# Side-chain swaps in a minibinder against a sulfhydrylase

Our target was O-acetylhomoserine sulfhydrylase / O-succinylhomoserine sulfhydrylase, an enzyme of sulfur amino acid metabolism. The site was built mostly from loops, mixing arginines and acidic groups with small and hydrophobic residues.

Here is the target sequence: MHQNPGPQEIRSLLSGAGTVAVVGLSDRPHRTSHAIARALQGFGFRIFPVNPNLRGPVLGEQPYSRVGEIPETVDIVDVFRRGETVMPVAEDAVAAGARVLWMQSGVVNEPAAAYAREHGLTVVMDRCIKVDYARLVGG

And here is the 63-residue starting binder: MLEKVMALVREYGPDQVVDLYHQLREQTPYSAEQVSAIVRIASRYPLEEARRRLERLLEEFAR

Backbone model:
Amino acid sequence: MHQNPGPQEIRSLLSGAGTVAVVGLSDRPHRTSHAIARALQGFGFRIFPVNPNLRGPVLGEQPYSRVGEIPETVDIVDVFRRGETVMPVAEDAVAAGARVLWMQSGVVNEPAAAYAREHGLTVVMDRCIKVDYARLVGG
Amino acid sequence: MLEKVMALVREYGPDQVVDLYHQLREQTPYSAEQVSAIVRIASRYPLEEARRRLERLLEEFAR
């Protein structure tokens, strides 16, 4: 079963990252994915919206349909999709050479976590990246 | 409490699980771990089976 990294390792992962692909980012300002992506920008991350339903820029950034289409290095793949749809995202994250697969609070997929770990990614599952950043890095 | 949980599950469905998580945290007294368990059931099972499983789960939380 997946065990999340401890607080010190999570702090290190977040402090060492500059880019976040936000998978399932909504263009609606009141959705949690949108609010968290905006918070990530406020923390200093460059974000890449990943959602095939997006029709134009979100939070000032060009959208992509898949992580693999992003032409820049992606440190963290941050997932807002329901758990049963996470495996293709994990595969994309591995193929793109991402460092971290982050599944937000309420997003759980043990096989996807195992897959990402087996291919060298660090996995954080069922946690909020905004809360962890504020608590562990902002202190 | 079951009816409130089911109303949120129906509203957000399986495609808005992160929003469902945060609404449950705001609108119920359940802990982070309890809300995560609710969301896993809500996202994994069809609505009728999710209701049955959640009824049992919430009864466990009340003990």
């Amino acid at each position: 079963m997946h065990q999340n990294p401890g607080p010190q390792e999570i702090r290190s992962l977040l402090s060492g990252a500059g880019t976040v692909a936000v998978v399932g980012l909504s263009d609606r300002p009141h959705r949690t994915s949108h609010a968290i992506a905006r918070a990530l920008q406020g923390f200093g991350f460059r974000i890449f919206p990943v959602n095939p339903n997006l029709r134009g820029p979100v939070l000032g950034e060009q959208p992509y349909s898949r992580v693999g289409e992003i032409p820049e290095t992606v440190d963290i793949v941050d997932v807002f999709r329901r758990g049963e749809t996470v495996m293709p995202v994990a595969e994309d994250a591995v193929a793109a050479g991402a460092r971290v697969l982050w599944m937000q609070s309420g997003v759980v997929n043990e096989p996807a976590a195992a897959y990402a770990r087996e291919h060298g990614l660090t996995v954080v599952m069922d946690r909020c990246i905004k809360v962890d950043y504020a608590r562990l890095v902002g202190g | 409490m079951l009816e409130k949980v089911m109303a949120l599950v129906r509203e957000y469905g399986p495609d808005q699980v992160v929003d469902l998580y945060h609404q449950l945290r705001e609108q119920t007294p359940y802990s982070a771990e309890q809300v995560s368990a609710i969301v896993r059931i809500a996202s994994r099972y069809p609505l009728e089976e999710a209701r049955r499983r959640l009824e049992r789960l919430l009864e466990e939380f009340a003990r």

The binder's second helix and the loop before it faced target Arg31, Thr32, Phe80, Arg82 and Gln104 through Gly106. Its third helix met target Gly106, Val108 and Asp126. Every structure and binding outcome here came from prediction, and none was measured. Each swap was made on the running best, initially the starting binder.

## The second helix and its leading loop

Let's begin with P14N, which scored about level with the start. Proline in this binder loop only grazed target Arg82, and asparagine did likewise, so the running best stayed put.

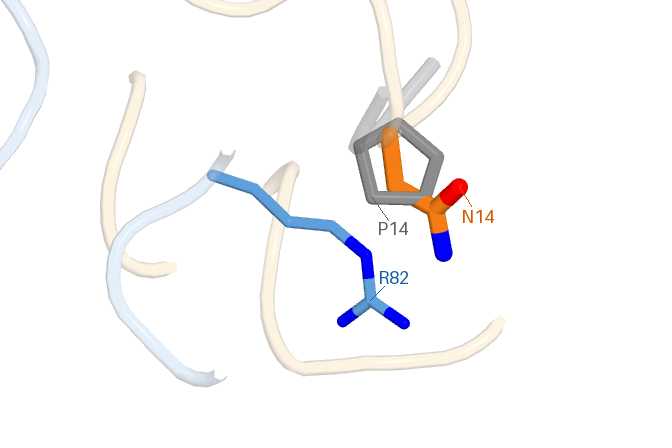
P14N beside target Arg82, with the old side chain gray, the new one orange and target residues blue. Here and below, any dashes link polar atoms that lie close in one sampled model; the description keeps to bonds found in a majority of the models.

With V18I, computed binding went down sharply. Valine, on the second helix, had nestled against target Thr32, Phe80 and Gln104, whereas the isoleucine design could not be placed reliably. One extra carbon may have been more than this spot could hold.

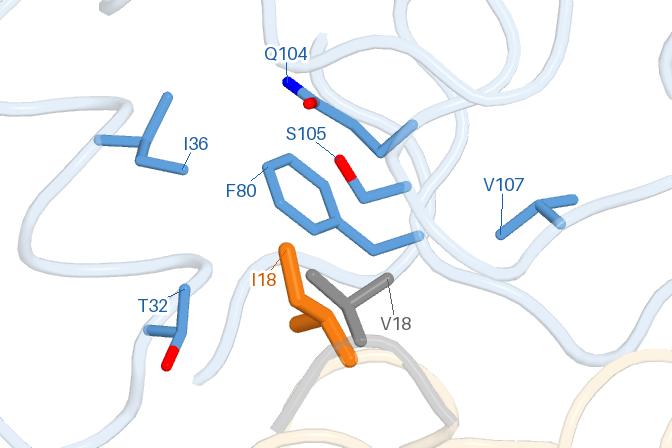
V18I among target Thr32, Phe80 and Gln104.

Q16Y left computed binding about unchanged and was not kept. In the loop, tyrosine still leaned on target Arg31, without glutamine's hydrogen bond. Binder Asp15 lost its salt bridge to target Arg82, and binder Asp19 traded its bridge and packing with target Arg31 for packing on Thr32. The contacts didn't explain why these losses cost so little.

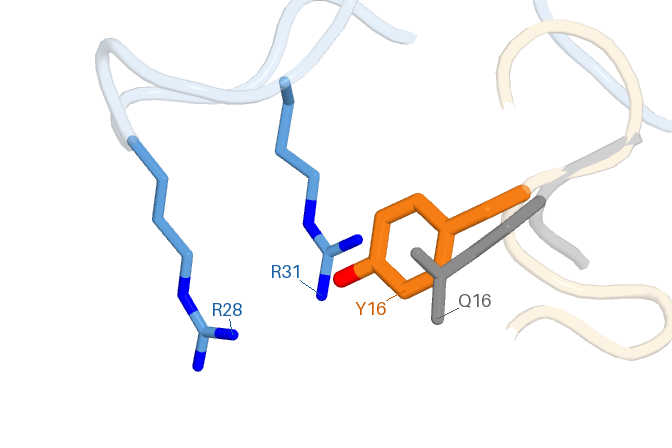
Q16Y near target Arg28 and Arg31.

The Y21N design was predicted to bind more weakly. The second-helix tyrosine had lain against target Ser105 and Gly106; with asparagine, the binder's placement became uncertain. Presumably a small amide couldn't cover that loop as a broad ring did.

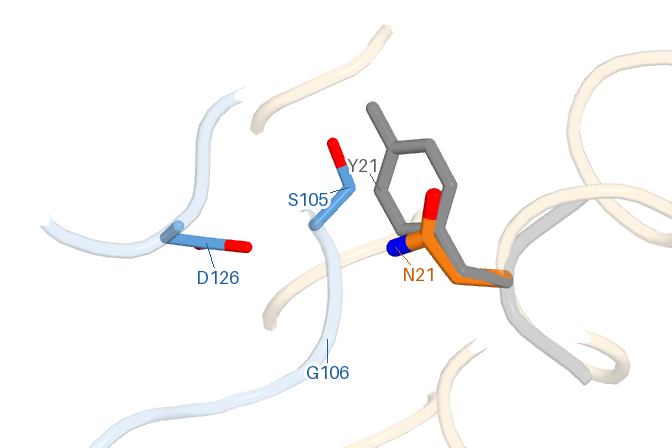
Y21N with target Ser105, Gly106 and Asp126.

P14E scored below the running best. You might have expected glutamate to pair with target Arg82, which proline had only brushed, but no dependable complex emerged. Since asparagine was tolerated, losing proline alone seemed an unlikely cause.

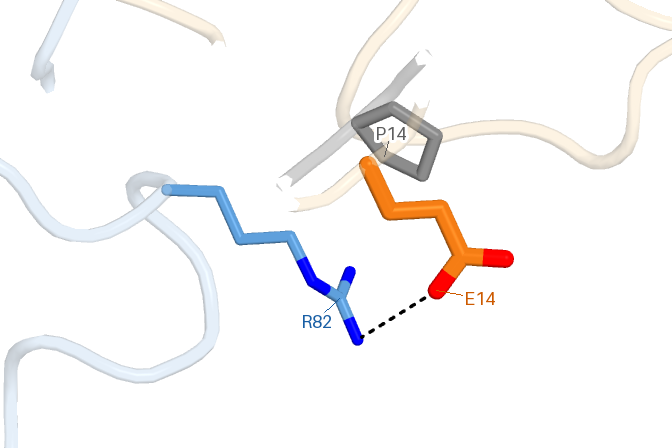
P14E next to target Arg82.

V18G was predicted to bind far worse. Glycine removed the side chain that had met target Thr32, Phe80 and Gln104, and the binding arrangement was left unresolved. Its flexibility may also have loosened the helix.

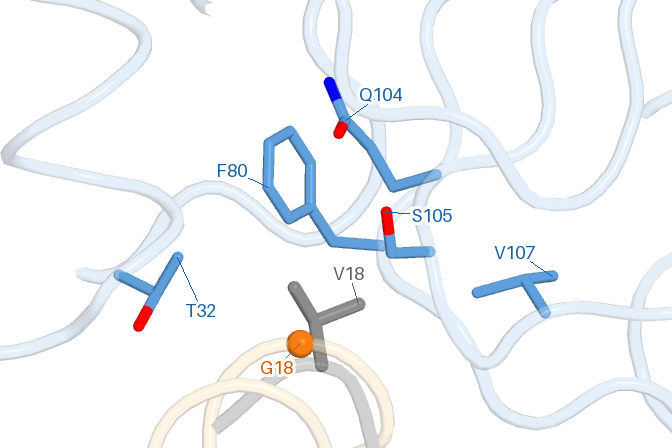
V18G laid onto the earlier design's pose, near target Thr32, Phe80 and Gln104.

With V18S, computed binding went down, again without a trustworthy placement. Small, polar serine was probably a poor substitute beside target Phe80. Together, the swaps here suggested a hydrophobic niche sized for valine.

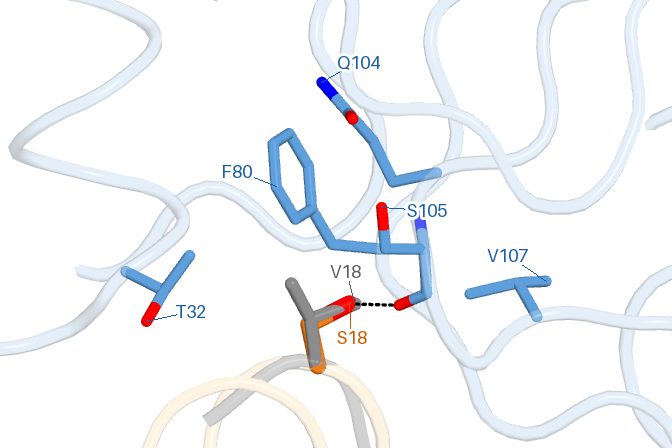
V18S facing target Thr32, Phe80 and Gln104.

D19K scored far below the running best. This second-helix aspartate had formed a salt bridge with target Arg31 and hydrogen bonds to both the backbone and side chain of target Thr32. Lysine gave no convincing complex, plausibly because it brought positive charge to an arginine and couldn't accept those bonds.

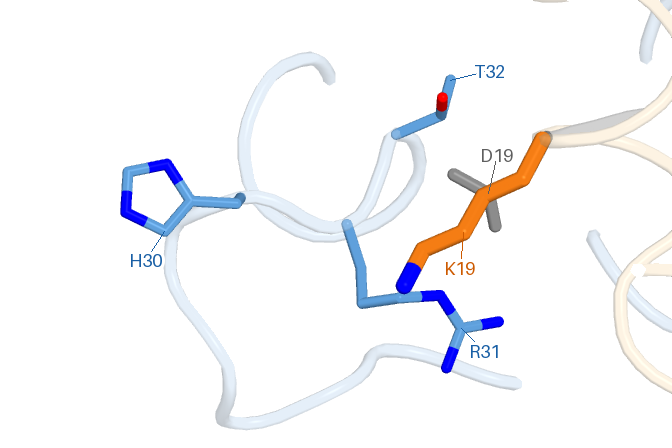
D19K laid onto the earlier design's pose, beside target His30, Arg31 and Thr32.

The V17Q design was predicted to bind much more weakly. Valine, at the start of the second helix, had rested against target Arg82, and glutamine left the docking in doubt. A compact nonpolar group may have better suited the arginine's hydrocarbon stem. The starting binder was still our running best.

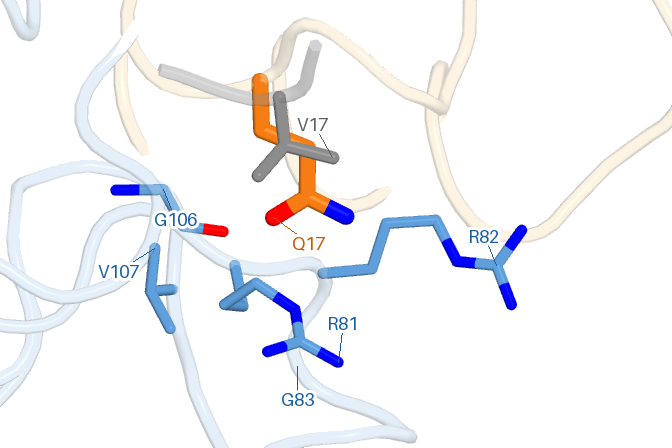
V17Q near target Arg81, Arg82 and Gly106.

## The third helix and the tail

R40Q was predicted to bind better and became the running best. On the third helix, arginine had touched target Val108 and formed a salt bridge with target Asp126. Glutamine kept the Val108 contact, gave up the bridge and hydrogen-bonded to the backbone of target Gly106. The shorter, neutral side chain may have fitted this loop more comfortably, so a salt bridge wasn't automatically worth preserving.

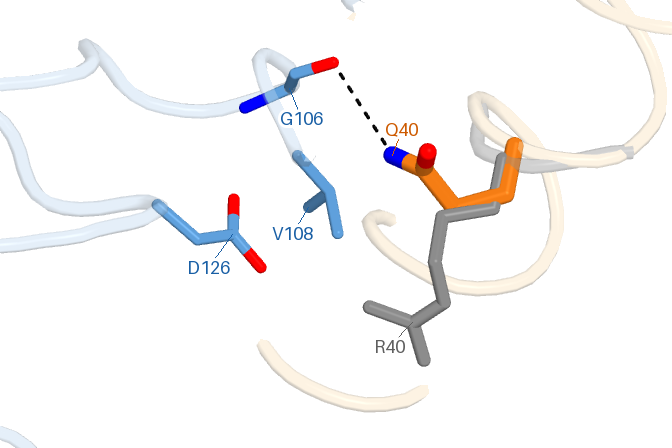
R40Q with target Gly106, Val108 and Asp126.

Adding R63Q made no appreciable difference to computed binding, and it was dropped. Neither residue at the binder's very end kept any lasting contact with the target.

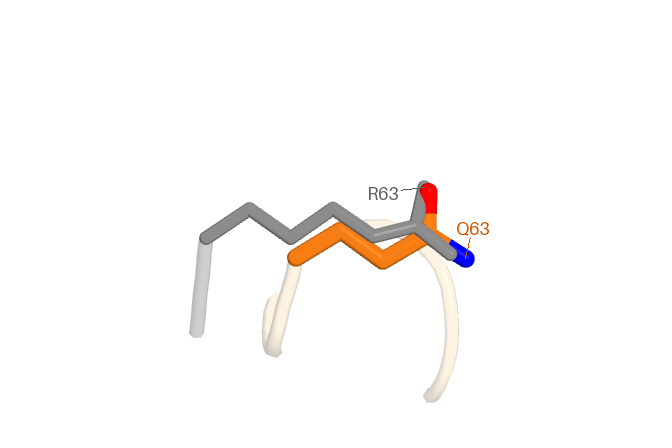
R63Q, with no target residue close enough to draw.

S43H scored below the running best. The third-helix serine had skimmed target Glu84, and histidine reached Arg82 and Gly83 too, all only lightly. Binder Val17 gained contact with target Gly106, while binder Gln16 lost its hydrogen bond to target Arg31. Perhaps the larger ring nudged the whole interface.

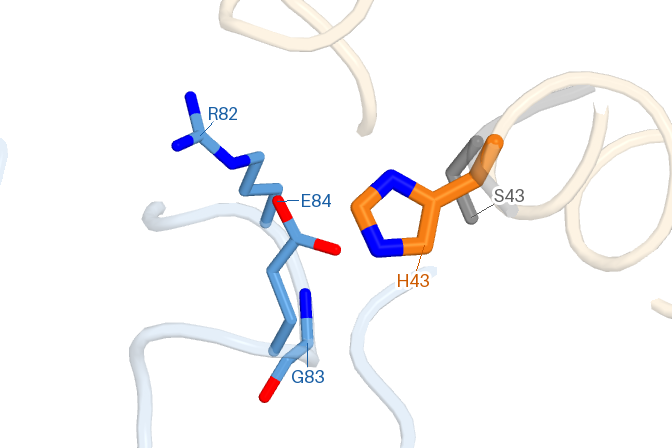
S43H beside target Arg82, Gly83 and Glu84.

## Across the two contact helices

D19E sent computed binding far down. Glutamate preserved the charge, yet no reliable arrangement replaced aspartate's links to target Arg31 and Thr32. Reach apparently mattered too: one more methylene could have pushed the carboxylate out of hydrogen-bonding position.

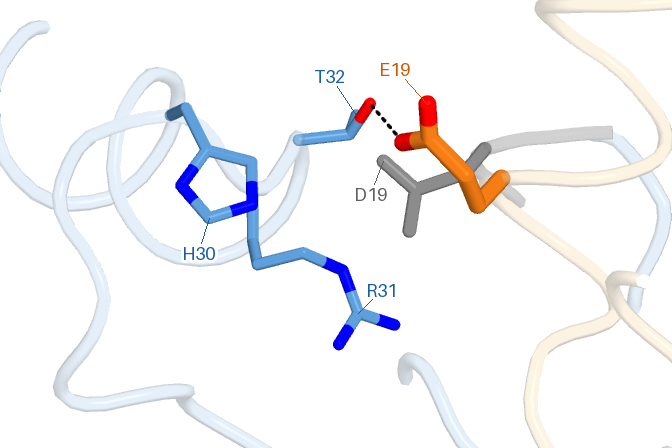
D19E near target His30, Arg31 and Thr32.

V39Y was predicted to bind far more weakly. Valine on the third helix had sat against target Gly106, and the tyrosine design had no clear docking position. Glycine lets a partner come very close, probably leaving too little room for this ring.

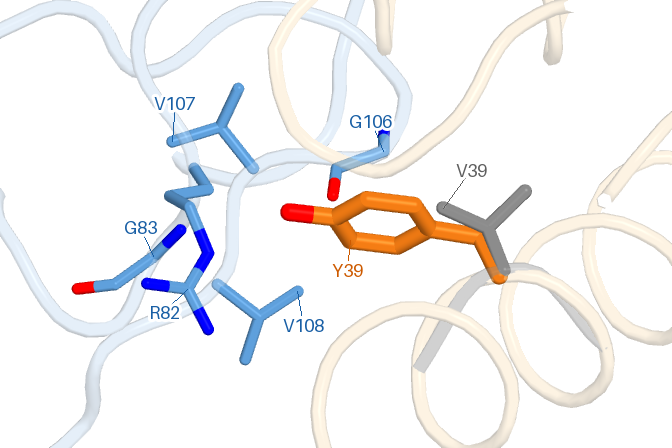
V39Y laid onto the earlier design's pose, near target Arg82, Gly106 and Val108.

Y21S scored far below the running best. Serine still touched target Ser105 but lost tyrosine's contact with Gly106, and binder Gln40 lost its hydrogen bond to that glycine's backbone. As with asparagine earlier, a small side chain seemed unable to span the loop.

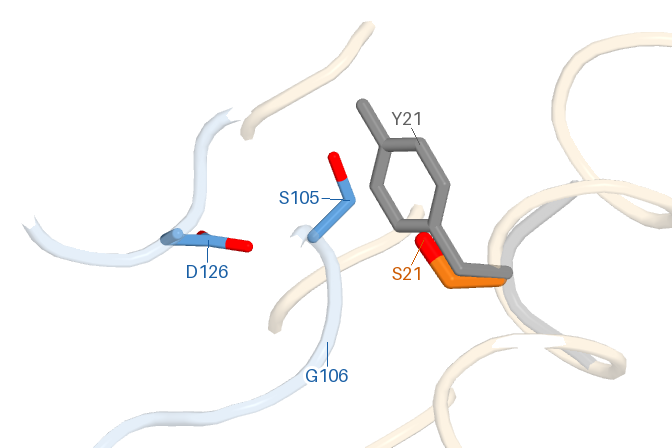
Y21S facing target Ser105, Gly106 and Asp126.

The D19W design was predicted to bind much worse and couldn't be positioned with confidence. Tryptophan offered bulk but no carboxylate for target Arg31 and Thr32. Taken with lysine and glutamate, it pointed to a need for both negative charge and short reach.

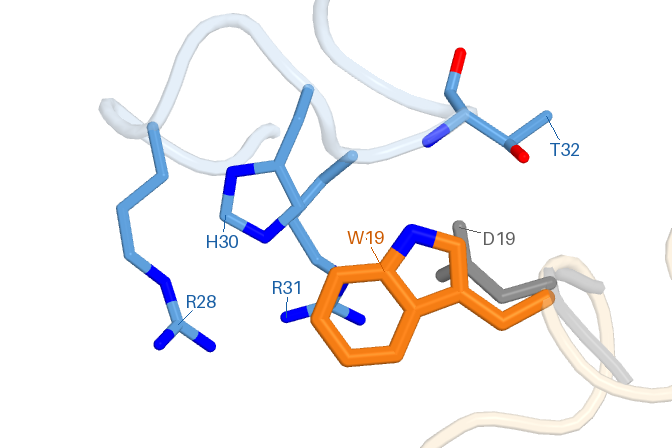
D19W laid onto the earlier design's pose, beside target Arg28, Arg31 and Thr32.

With H22W, computed binding went up, and the swap joined R40Q in the running best. Histidine, on the second helix, had been touching target Thr32 and Cys128. Tryptophan kept Cys128 and met Ser105 in place of Thr32. Its larger ring probably covered more surface between those residues.

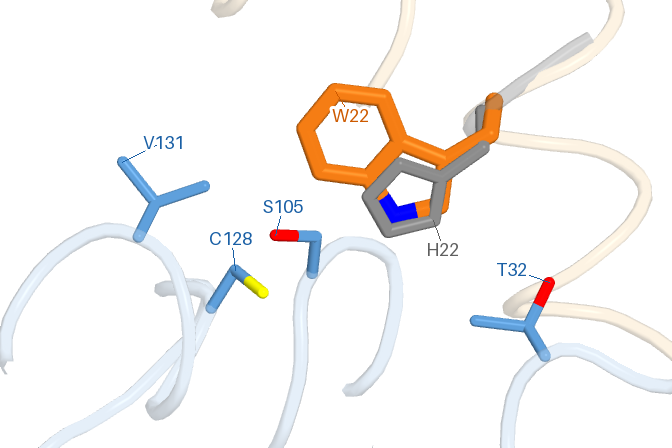
H22W among target Thr32, Ser105, Cys128 and Val131.

## The loop facing target Arg31

On this new background, Q16Y scored about the same as the running best and was not carried forward. Tyrosine again kept contact with target Arg31 without the hydrogen bond. Binder Asp19 lost its salt bridge to that arginine, while binder Arg44 gained one with target Glu84, possibly compensating.

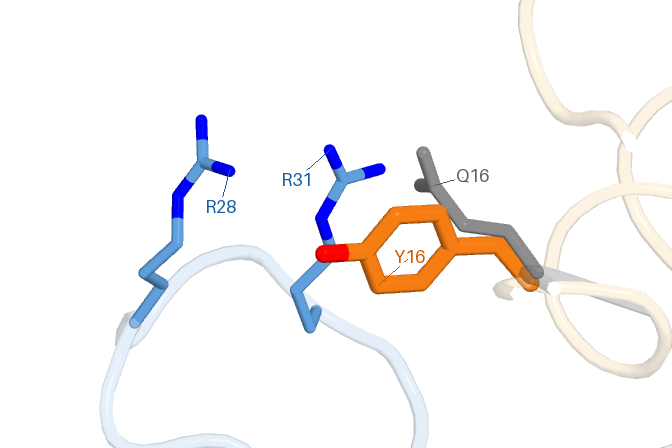
Q16Y alongside target Arg28 and Arg31.

## The whole interface

The best design overall was R40Q/H22W, predicted to bind far better than the start, with a confidently modelled interface.

Its sequence was: MLEKVMALVREYGPDQVVDLYWQLREQTPYSAEQVSAIVQIASRYPLEEARRRLERLLEEFAR

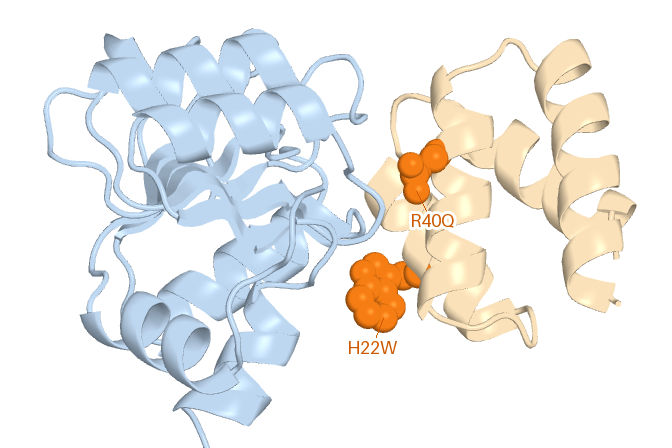
The final complex, with the target pale blue, the binder pale orange and the R40Q/H22W side chains as orange spheres.

So what did this target want? On the binder's second helix, the predictions favored short, acidic Asp19 against target Arg31 and Thr32, compact Val17 against target Arg82, and Val18 against target Thr32, Phe80 and Gln104. They also favored broad aromatic rings: binder Tyr21 over target Ser105 and Gly106, and binder Trp22 against target Ser105 and Cys128.

On the third helix, they favored small, hydrophobic Val39 against target Gly106 and neutral Gln40 against target Val108, although that glutamine's hydrogen bond was absent from the final model. Binder Asp15, Gln16 and Ser36 added polar links to target Arg82, Arg31 and Asp126, respectively, with position 16 also accepting tyrosine.

The predictions argued against replacing binder Asp19, even with glutamate, resizing Val18 or shrinking Tyr21. They likewise disfavored glutamate at binder position 14, glutamine at 17, and bulky rings at 39 or 43.